A nanobody against Josephin-2, mutation by mutation

A tryptophan on a beta strand is the landmark of this site on Josephin-2, a deubiquitinating enzyme. Nearby helices and loops present leucine, isoleucine and alanine side chains among polar and charged ones. Every structure and effect on binding described here is computed, and none is measured.

Target sequence: MSEGEVFHEKQRLELCAIHALNNVLQERVFTKETADDLCKRLAPQCVVNPHRSVLGTGNYDVNVIIAALQSRDLAAVWWDKRRTVQSLCVSKVQGFILNVPSKVSLGIVSLPLRRRHWLAVRQVDGQYYNLDSKLKSPVCIGGEAELRTFLSEQLSQDVAEMLLVVGREVEEDMSWLNSDDAAK

Starting nanobody (VHH) sequence: EVQLVESGGGVVQPGGSLRLSCAASGFTISRSFMYWYRQAAGIERELIAYIFPFDFVGYVDSVKGRFTISRDNSENTMYLQMNSLRAEDTGLYYCARSRRLIFIGTSSDGGIDHWGQGTLVTVSS

In silico complex, binder last:
Amino acid sequence: MSEGEVFHEKQRLELCAIHALNNVLQERVFTKETADDLCKRLAPQCVVNPHRSVLGTGNYDVNVIIAALQSRDLAAVWWDKRRTVQSLCVSKVQGFILNVPSKVSLGIVSLPLRRRHWLAVRQVDGQYYNLDSKLKSPVCIGGEAELRTFLSEQLSQDVAEMLLVVGREVEEDMSWLNSDDAAK
Amino acid sequence: EVQLVESGGGVVQPGGSLRLSCAASGFTISRSFMYWYRQAAGIERELIAYIFPFDFVGYVDSVKGRFTISRDNSENTMYLQMNSLRAEDTGLYYCARSRRLIFIGTSSDGGIDHWGQGTLVTVSS
Repeated sequence: MSEGEVFHEKQRLELCAIHALNNVLQERVFTKETADDLCKRLAPQCVVNPHRSVLGTGNYDVNVIIAALQSRDLAAVWWDKRRTVQSLCVSKVQGFILNVPSKVSLGIVSLPLRRRHWLAVRQVDGQYYNLDSKLKSPVCIGGEAELRTFLSEQLSQDVAEMLLVVGREVEEDMSWLNSDDAAK
Repeated sequence: EVQLVESGGGVVQPGGSLRLSCAASGFTISRSFMYWYRQAAGIERELIAYIFPFDFVGYVDSVKGRFTISRDNSENTMYLQMNSLRAEDTGLYYCARSRRLIFIGTSSDGGIDHWGQGTLVTVSS
């Protein structure tokens, strides 16, 4: 990846969680091998294969994502969808990892299967980008106003979820919420 | 404020069963890292089971196949169903919450931010 450009990993099938992690961190930190290690540490029930089939769930992947961020001295804050995105203190958040529904395709044919997909969003050089590994290249979202619109749209989907990627101090003091809302 | 209240402990014969409950208030258990720990006399508290968001569960080897962790989101309550109990299962059982994911085999209480009071399980003939 070139310095001074947006880092973007395109998806290999079944690895979207790893790509979202690397894309939100803007560097290749995690591999299938490191994800396997995390899975082995998570529980006796963790399948040795770190990714379940394309028809699996995000349940396993979310815990791998959270564990991976923790291994980098970061934290994941699970966004409460009852909150308005306006309550988010965007400047305190290093990035976003969203879980959204995704269609499965084979070439030009869209299969009648639905699965969950992890994608990353973060600011690079003052602009927010959709770094979804399914995209051919990063897609500029814009500034903070455009980001809030994008996040609101994604979260309006019934099954959508969002993790805030923050430093440990930000997680501990809850400064990812605007001070007005944090006092509530 | 966050509170965790365990119940369901008692005295049981070997081979018997007990169901522990952990009623949570002040937070939503379905979005939290929830744990069961136990402490036998003279031993450090040990993690025995956990349930994470999206019903991801795990167990230590000594209880796998005998214990089942679950939760009821409408009651905001976590459960531990303990079957085929053994004398070695005797101890205080605690429910716990962490904002961080805690791996099996790490320091047992380094990331726990709230503990219940504990409920005593005694397995004796």

Numbering is sequential along each chain, with no antibody scheme. In the starting model, the binder's CDR1 sets R31 against the target's W78 and E161, and F33 against its I66. CDR2 meets the target around V62, N63 and W78. From CDR3, L101 and F103 reach the target's L42, and R99 forms a salt bridge with its E171. Each mutant is made from the current lead and compared with it, beginning with this design.

F103E is predicted to be damaging. The CDR3 phenylalanine lies against the target's R41, L42 and A67, and with glutamate there the binder cannot be placed reliably. A carboxylate might seem a good partner for R41, but the likelier reading is that it cannot replace a ring covering nonpolar surface.

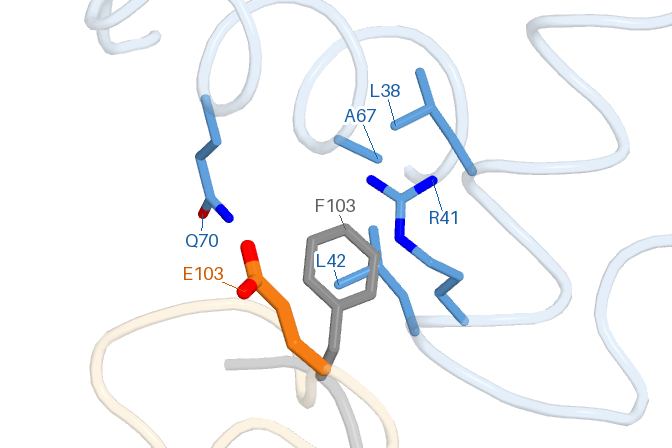
F103E is shown with the old side chain in gray, the new one in orange, and target residues including R41, L42 and A67 in blue. Throughout, dashed lines are the polar contacts of just the one model drawn; the description keeps to bonds found in a majority of the models.

F54Y/F103I is predicted to be tolerated, with no real change, and the current lead stays. In CDR2, F54 touches the target's V62, W78 and E161, whereas tyrosine keeps only V62. Isoleucine at binder position 103 holds on to the target's L42 but gives up R41 and A67. The lost contacts may matter little, although neither mutation is tested alone.

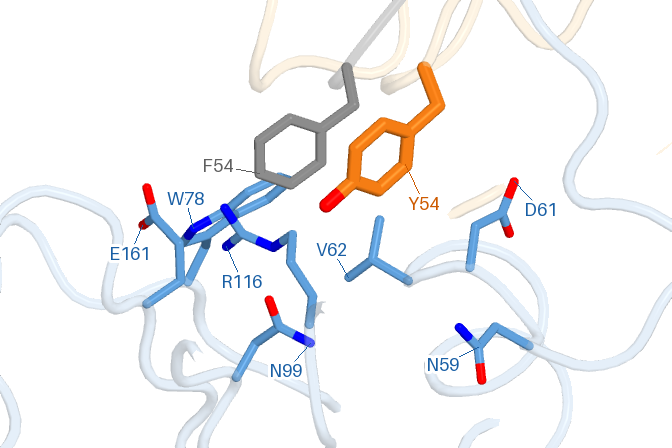
F54Y is shown with target residues including V62, W78 and E161.

V57G leaves predicted affinity about the same and is not kept. Neither valine nor glycine at this CDR2 position makes a lasting contact with the target, which probably explains why the side chain can be spared.

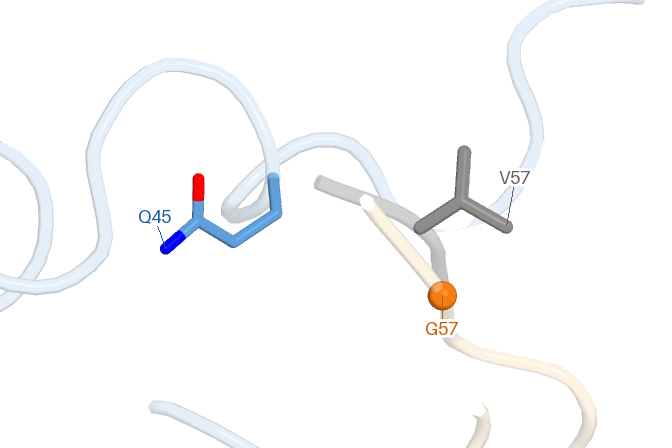
V57G is shown with the target's Q45.

R100S/F103I underperforms in silico. Serine removes a CDR3 positive charge that sits near the target's R168, and isoleucine replaces the ring that covers the target's R41, L42 and A67. Relieving like charges ought to help, yet the model finds no dependable arrangement for the complex. Since F103I is tolerated alongside F54Y, suspicion falls on the serine or on this particular pairing.

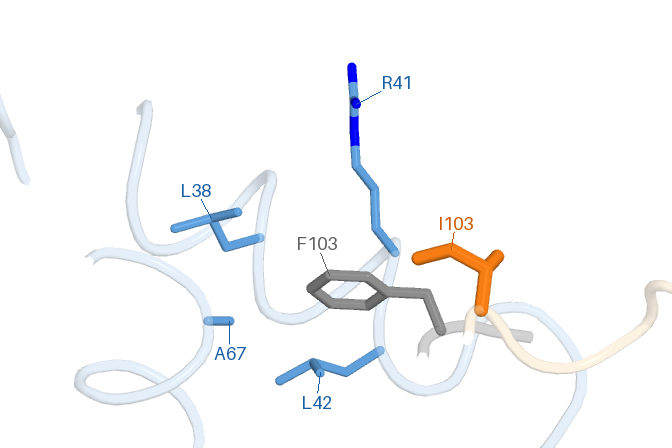
F103I is shown with the target's L38, R41, L42 and A67.

Y50F comes out ahead in the prediction and becomes the current lead. With or without its hydroxyl, this CDR2 ring only grazes the target's L42, so the local contacts do not explain the gain. The binder does shift on the target, and the benefit may come from that new seating.

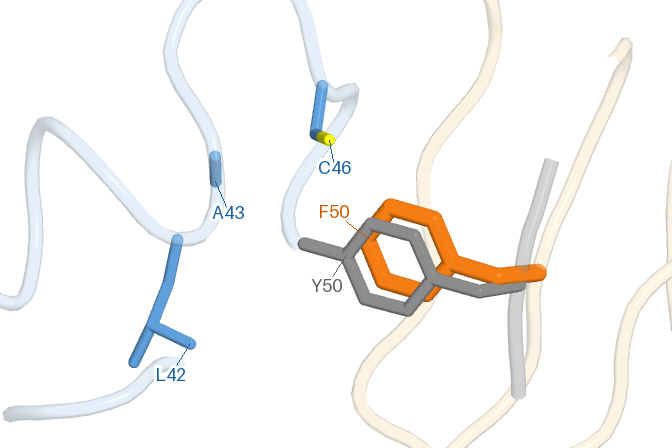
Y50F is shown with the target's L42, A43 and C46.

F56L is predicted to be advantageous and is carried forward with F50. The CDR2 phenylalanine rests on the target's L42, A43 and N63, and leucine keeps L42 and N63 while releasing A43. A smaller, more flexible hydrophobic side chain plausibly fits between these residues more easily than a rigid ring.

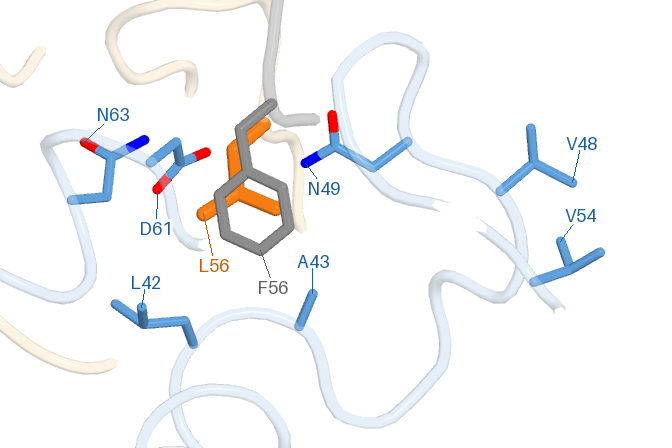
F56L is shown with target residues including L42, A43 and N63.

R31K comes out level in the prediction, and arginine stays. In CDR1, R31 lies on the target's W78, hydrogen bonds to the backbone of W79 and forms a salt bridge with E161. Lysine loses the hydrogen bond but preserves the rest, which suggests that a long side chain with a positive tip supplies most of what is useful here.

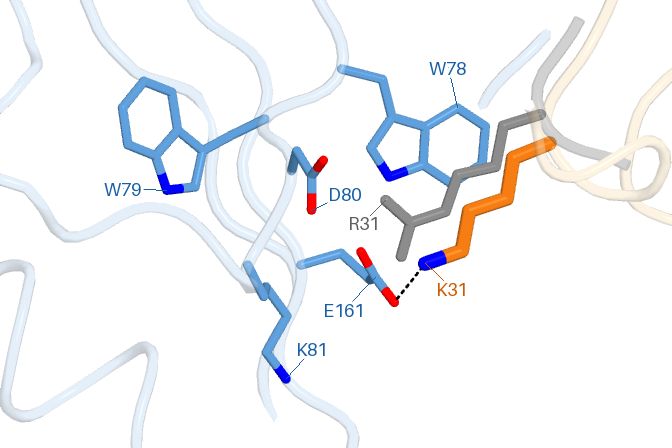
R31K is shown with target residues including W78, W79 and E161.

With L56V, predicted affinity is lower. Leucine's packing against the target's L42 and N63 gives way to glancing contact with its L55, D61 and N63. Elsewhere, the binder's R99 loses its salt bridge to the target's E171. Valine is shorter and branches next to the backbone, so it probably cannot reach the surface that leucine covers.

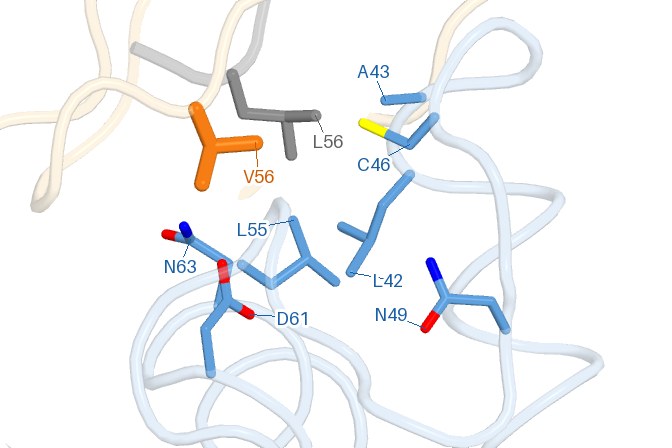
L56V is shown with target residues including L42, L55, D61 and N63.

L56I comes out behind in the prediction, leaving leucine in place. Isoleucine merely brushes the target's V54, D61 and N63 and no longer rests on L42. The binder's K64 gains a hydrogen bond to the backbone of the target's Q45, and L101 picks up the target's I66 and A67, but these evidently do not compensate. Because isoleucine matches leucine in size, the result points to shape, with early branching a poor fit.

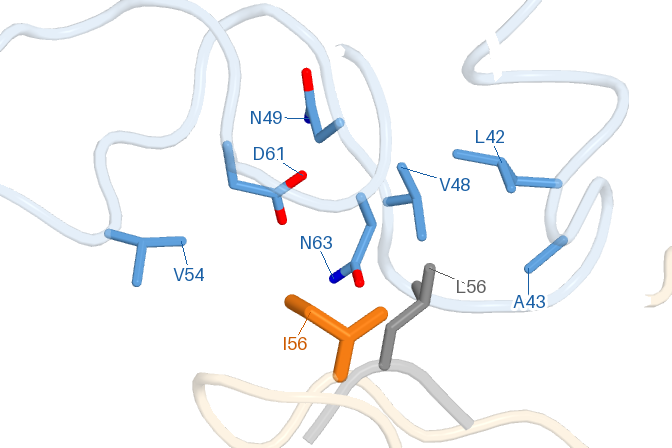
L56I is shown with target residues including L42, V54, D61 and N63.

L101I outperforms the current lead in silico and joins F50 and L56. Here in CDR3, leucine touches the target's L42 and N63, while isoleucine spans its L42, I66 and A67. The hydrogen bond from the binder's backbone to the target's Q70 survives, and the binder's F103 gives up the target's A67. Trading a polar neighbor for nonpolar ones likely suits an aliphatic side chain, and the same substitution can clearly fare differently at different positions.

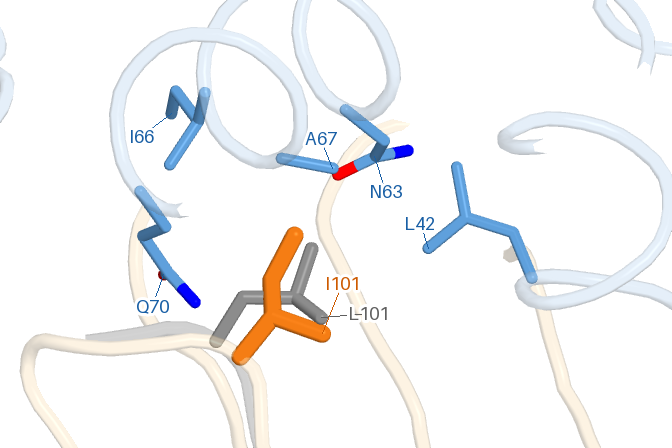
L101I is shown with the target's L42, N63, I66, A67 and Q70.

For F50Y/F54L, predicted affinity is higher, and both CDR2 mutations enter the current lead. The restored tyrosine now hydrogen bonds to the backbone of the target's L42, which it does not do in the starting model. Leucine at 54 lies against the target's D61, where phenylalanine touches V62, and the binder's F52 gains contact with the target's L42. Neither mutation can take the credit alone, but the value of the hydroxyl may depend on how neighboring residues seat the loop.

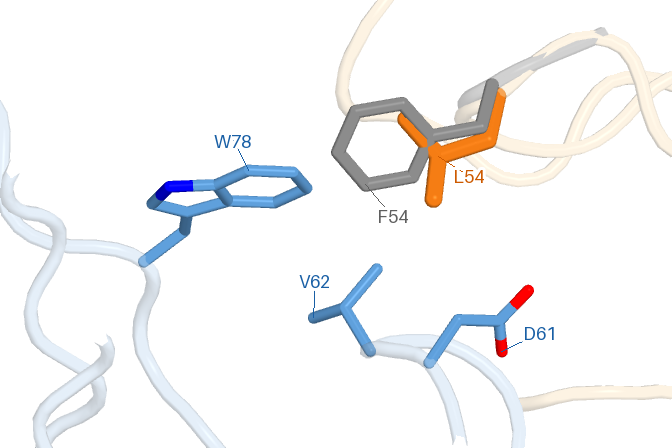
F54L is shown with the target's D61, V62 and W78.

R31H/L56F is predicted to be damaging. Histidine still touches the target's W78, but it is shorter and mostly neutral, and the W79 hydrogen bond and E161 salt bridge disappear. Leucine at binder position 56 now meets the target's L42, H51 and N63; phenylalanine drops N63 and adds A43 and P50, while the binder's F52 comes off L42. Lost charge and added bulk could both contribute, the latter in keeping with F56L.

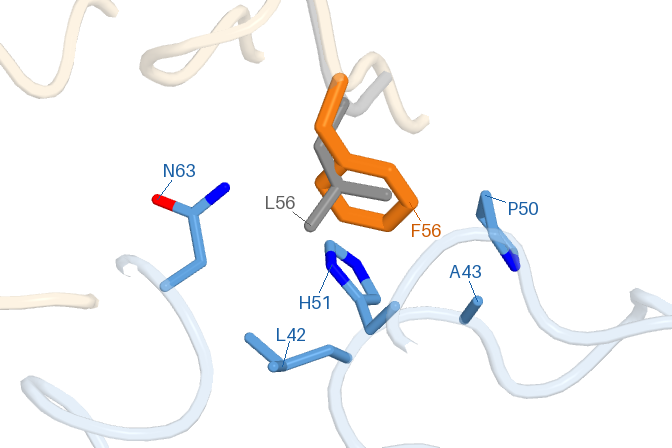
L56F is shown with the target's L42, A43, P50, H51 and N63.

L56Y/F103H underperforms in silico. Tyrosine lies against the target's H51, D61 and N63 and hydrogen bonds to D61, while histidine keeps only the target's R41. Both binder positions thus let go of the target's L42. A new polar bond seems a poor exchange for that hydrophobic cover, though the cost cannot be divided between the mutations.

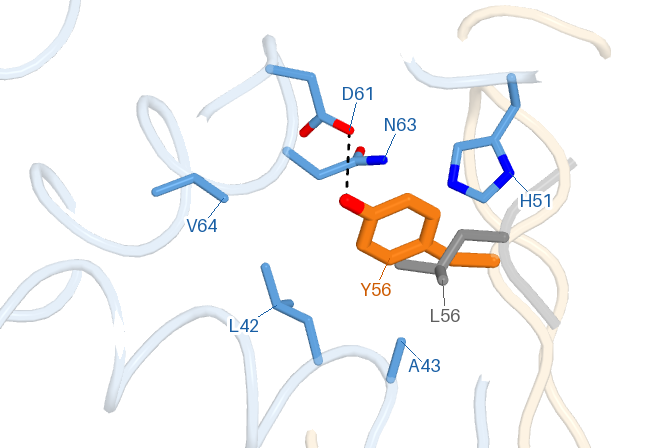
L56Y is shown with target residues including L42, H51, D61 and N63.

R100Y is predicted to be tolerated but brings no gain, so it is not adopted. Tyrosine keeps arginine's contact with the target's Q70 and removes the like charge near its R168. The binder's R99 gains the target's E172, while I101 loses the target's I66. These changes may cancel, or the repulsion may be mild to begin with.

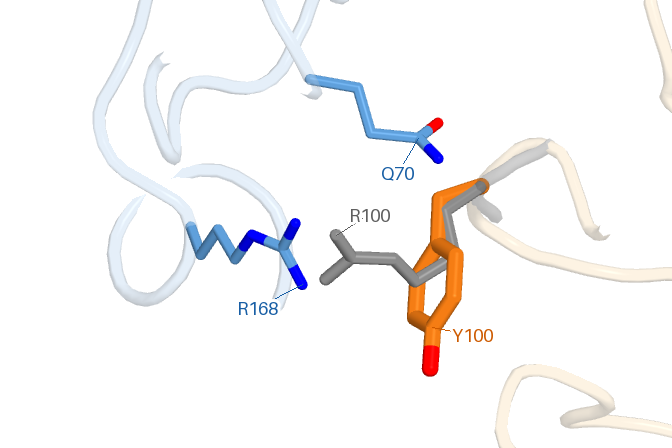
R100Y is shown with the target's Q70 and R168.

Y59F makes no appreciable difference to predicted affinity, and tyrosine stays. This CDR2 residue hydrogen bonds to the target's Q45 through its own backbone. Phenylalanine does the same, so the hydroxyl appears dispensable.

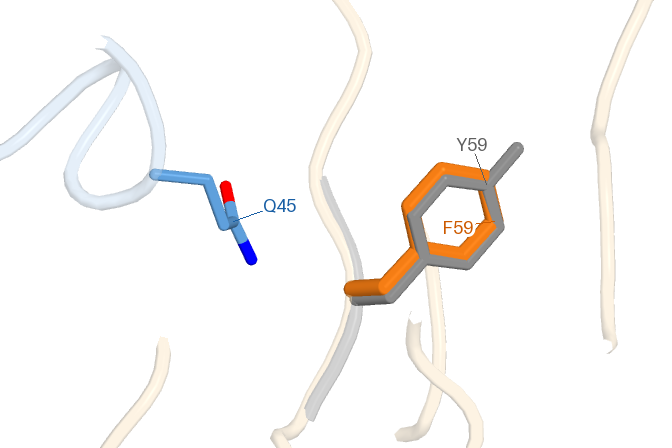
Y59F is shown with the target's Q45.

R31I/Y50L comes out behind in the prediction. Isoleucine stays on the target's W78 but has no polar group for W79 or E161. Leucine at binder position 50 loses the hydrogen bond to the target's L42 backbone and finds no stable contact in its place. Either loss could account for the result.

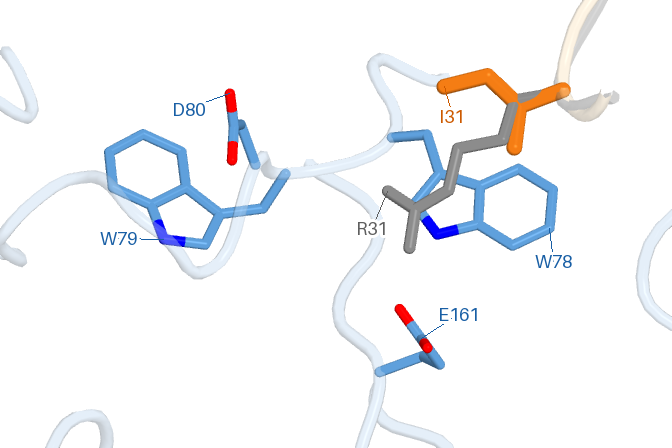
R31I is shown with the target's W78, W79, D80 and E161.

The best design overall is the one produced by F50Y/F54L, and its predicted affinity is far higher than that of the start, with a confidently modelled interface. Because position 50 returns to tyrosine, its net mutations are F54L/F56L/L101I.

Final sequence: EVQLVESGGGVVQPGGSLRLSCAASGFTISRSFMYWYRQAAGIERELIAYIFPLDLVGYVDSVKGRFTISRDNSENTMYLQMNSLRAEDTGLYYCARSRRIIFIGTSSDGGIDHWGQGTLVTVSS

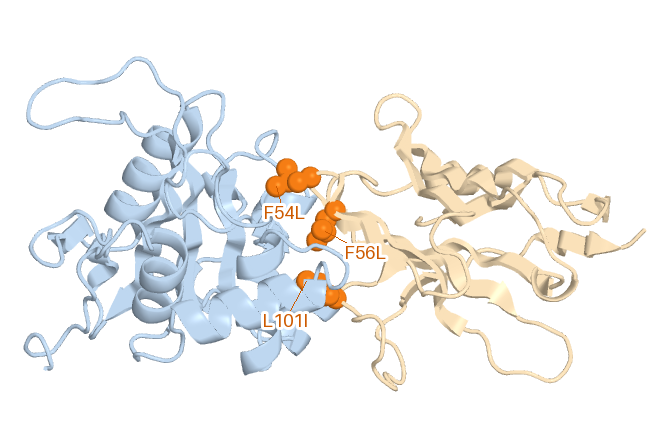
The whole final complex is shown with the target in pale blue, the binder in pale orange, and the side chains of F54L, F56L and L101I as orange spheres.

The predictions favor a binder that surrounds the target's L42 with well-fitted hydrophobic side chains, here F52, L56, I101 and F103. The clearest preferences are for leucine at 56 and for isoleucine at 101, which also reaches the target's I66 and A67. Position 103 appears to need a nonpolar residue, with phenylalanine the safest choice. Y50 and L54 are favored as a pair, the tyrosine bonding to the target's backbone. At the target's W78 and E161, the models favor a long, positive residue at binder position 31, either arginine or lysine.

There is predicted latitude for glycine at binder position 57, phenylalanine at 59 and tyrosine at 100. The predictions argue against valine, isoleucine or phenylalanine at 56 and against glutamate at 103. Less firmly, since the evidence comes from paired mutations, they also disfavor losing the charge at 31, and placing leucine at 50, tyrosine at 56, serine at 100 or histidine at 103.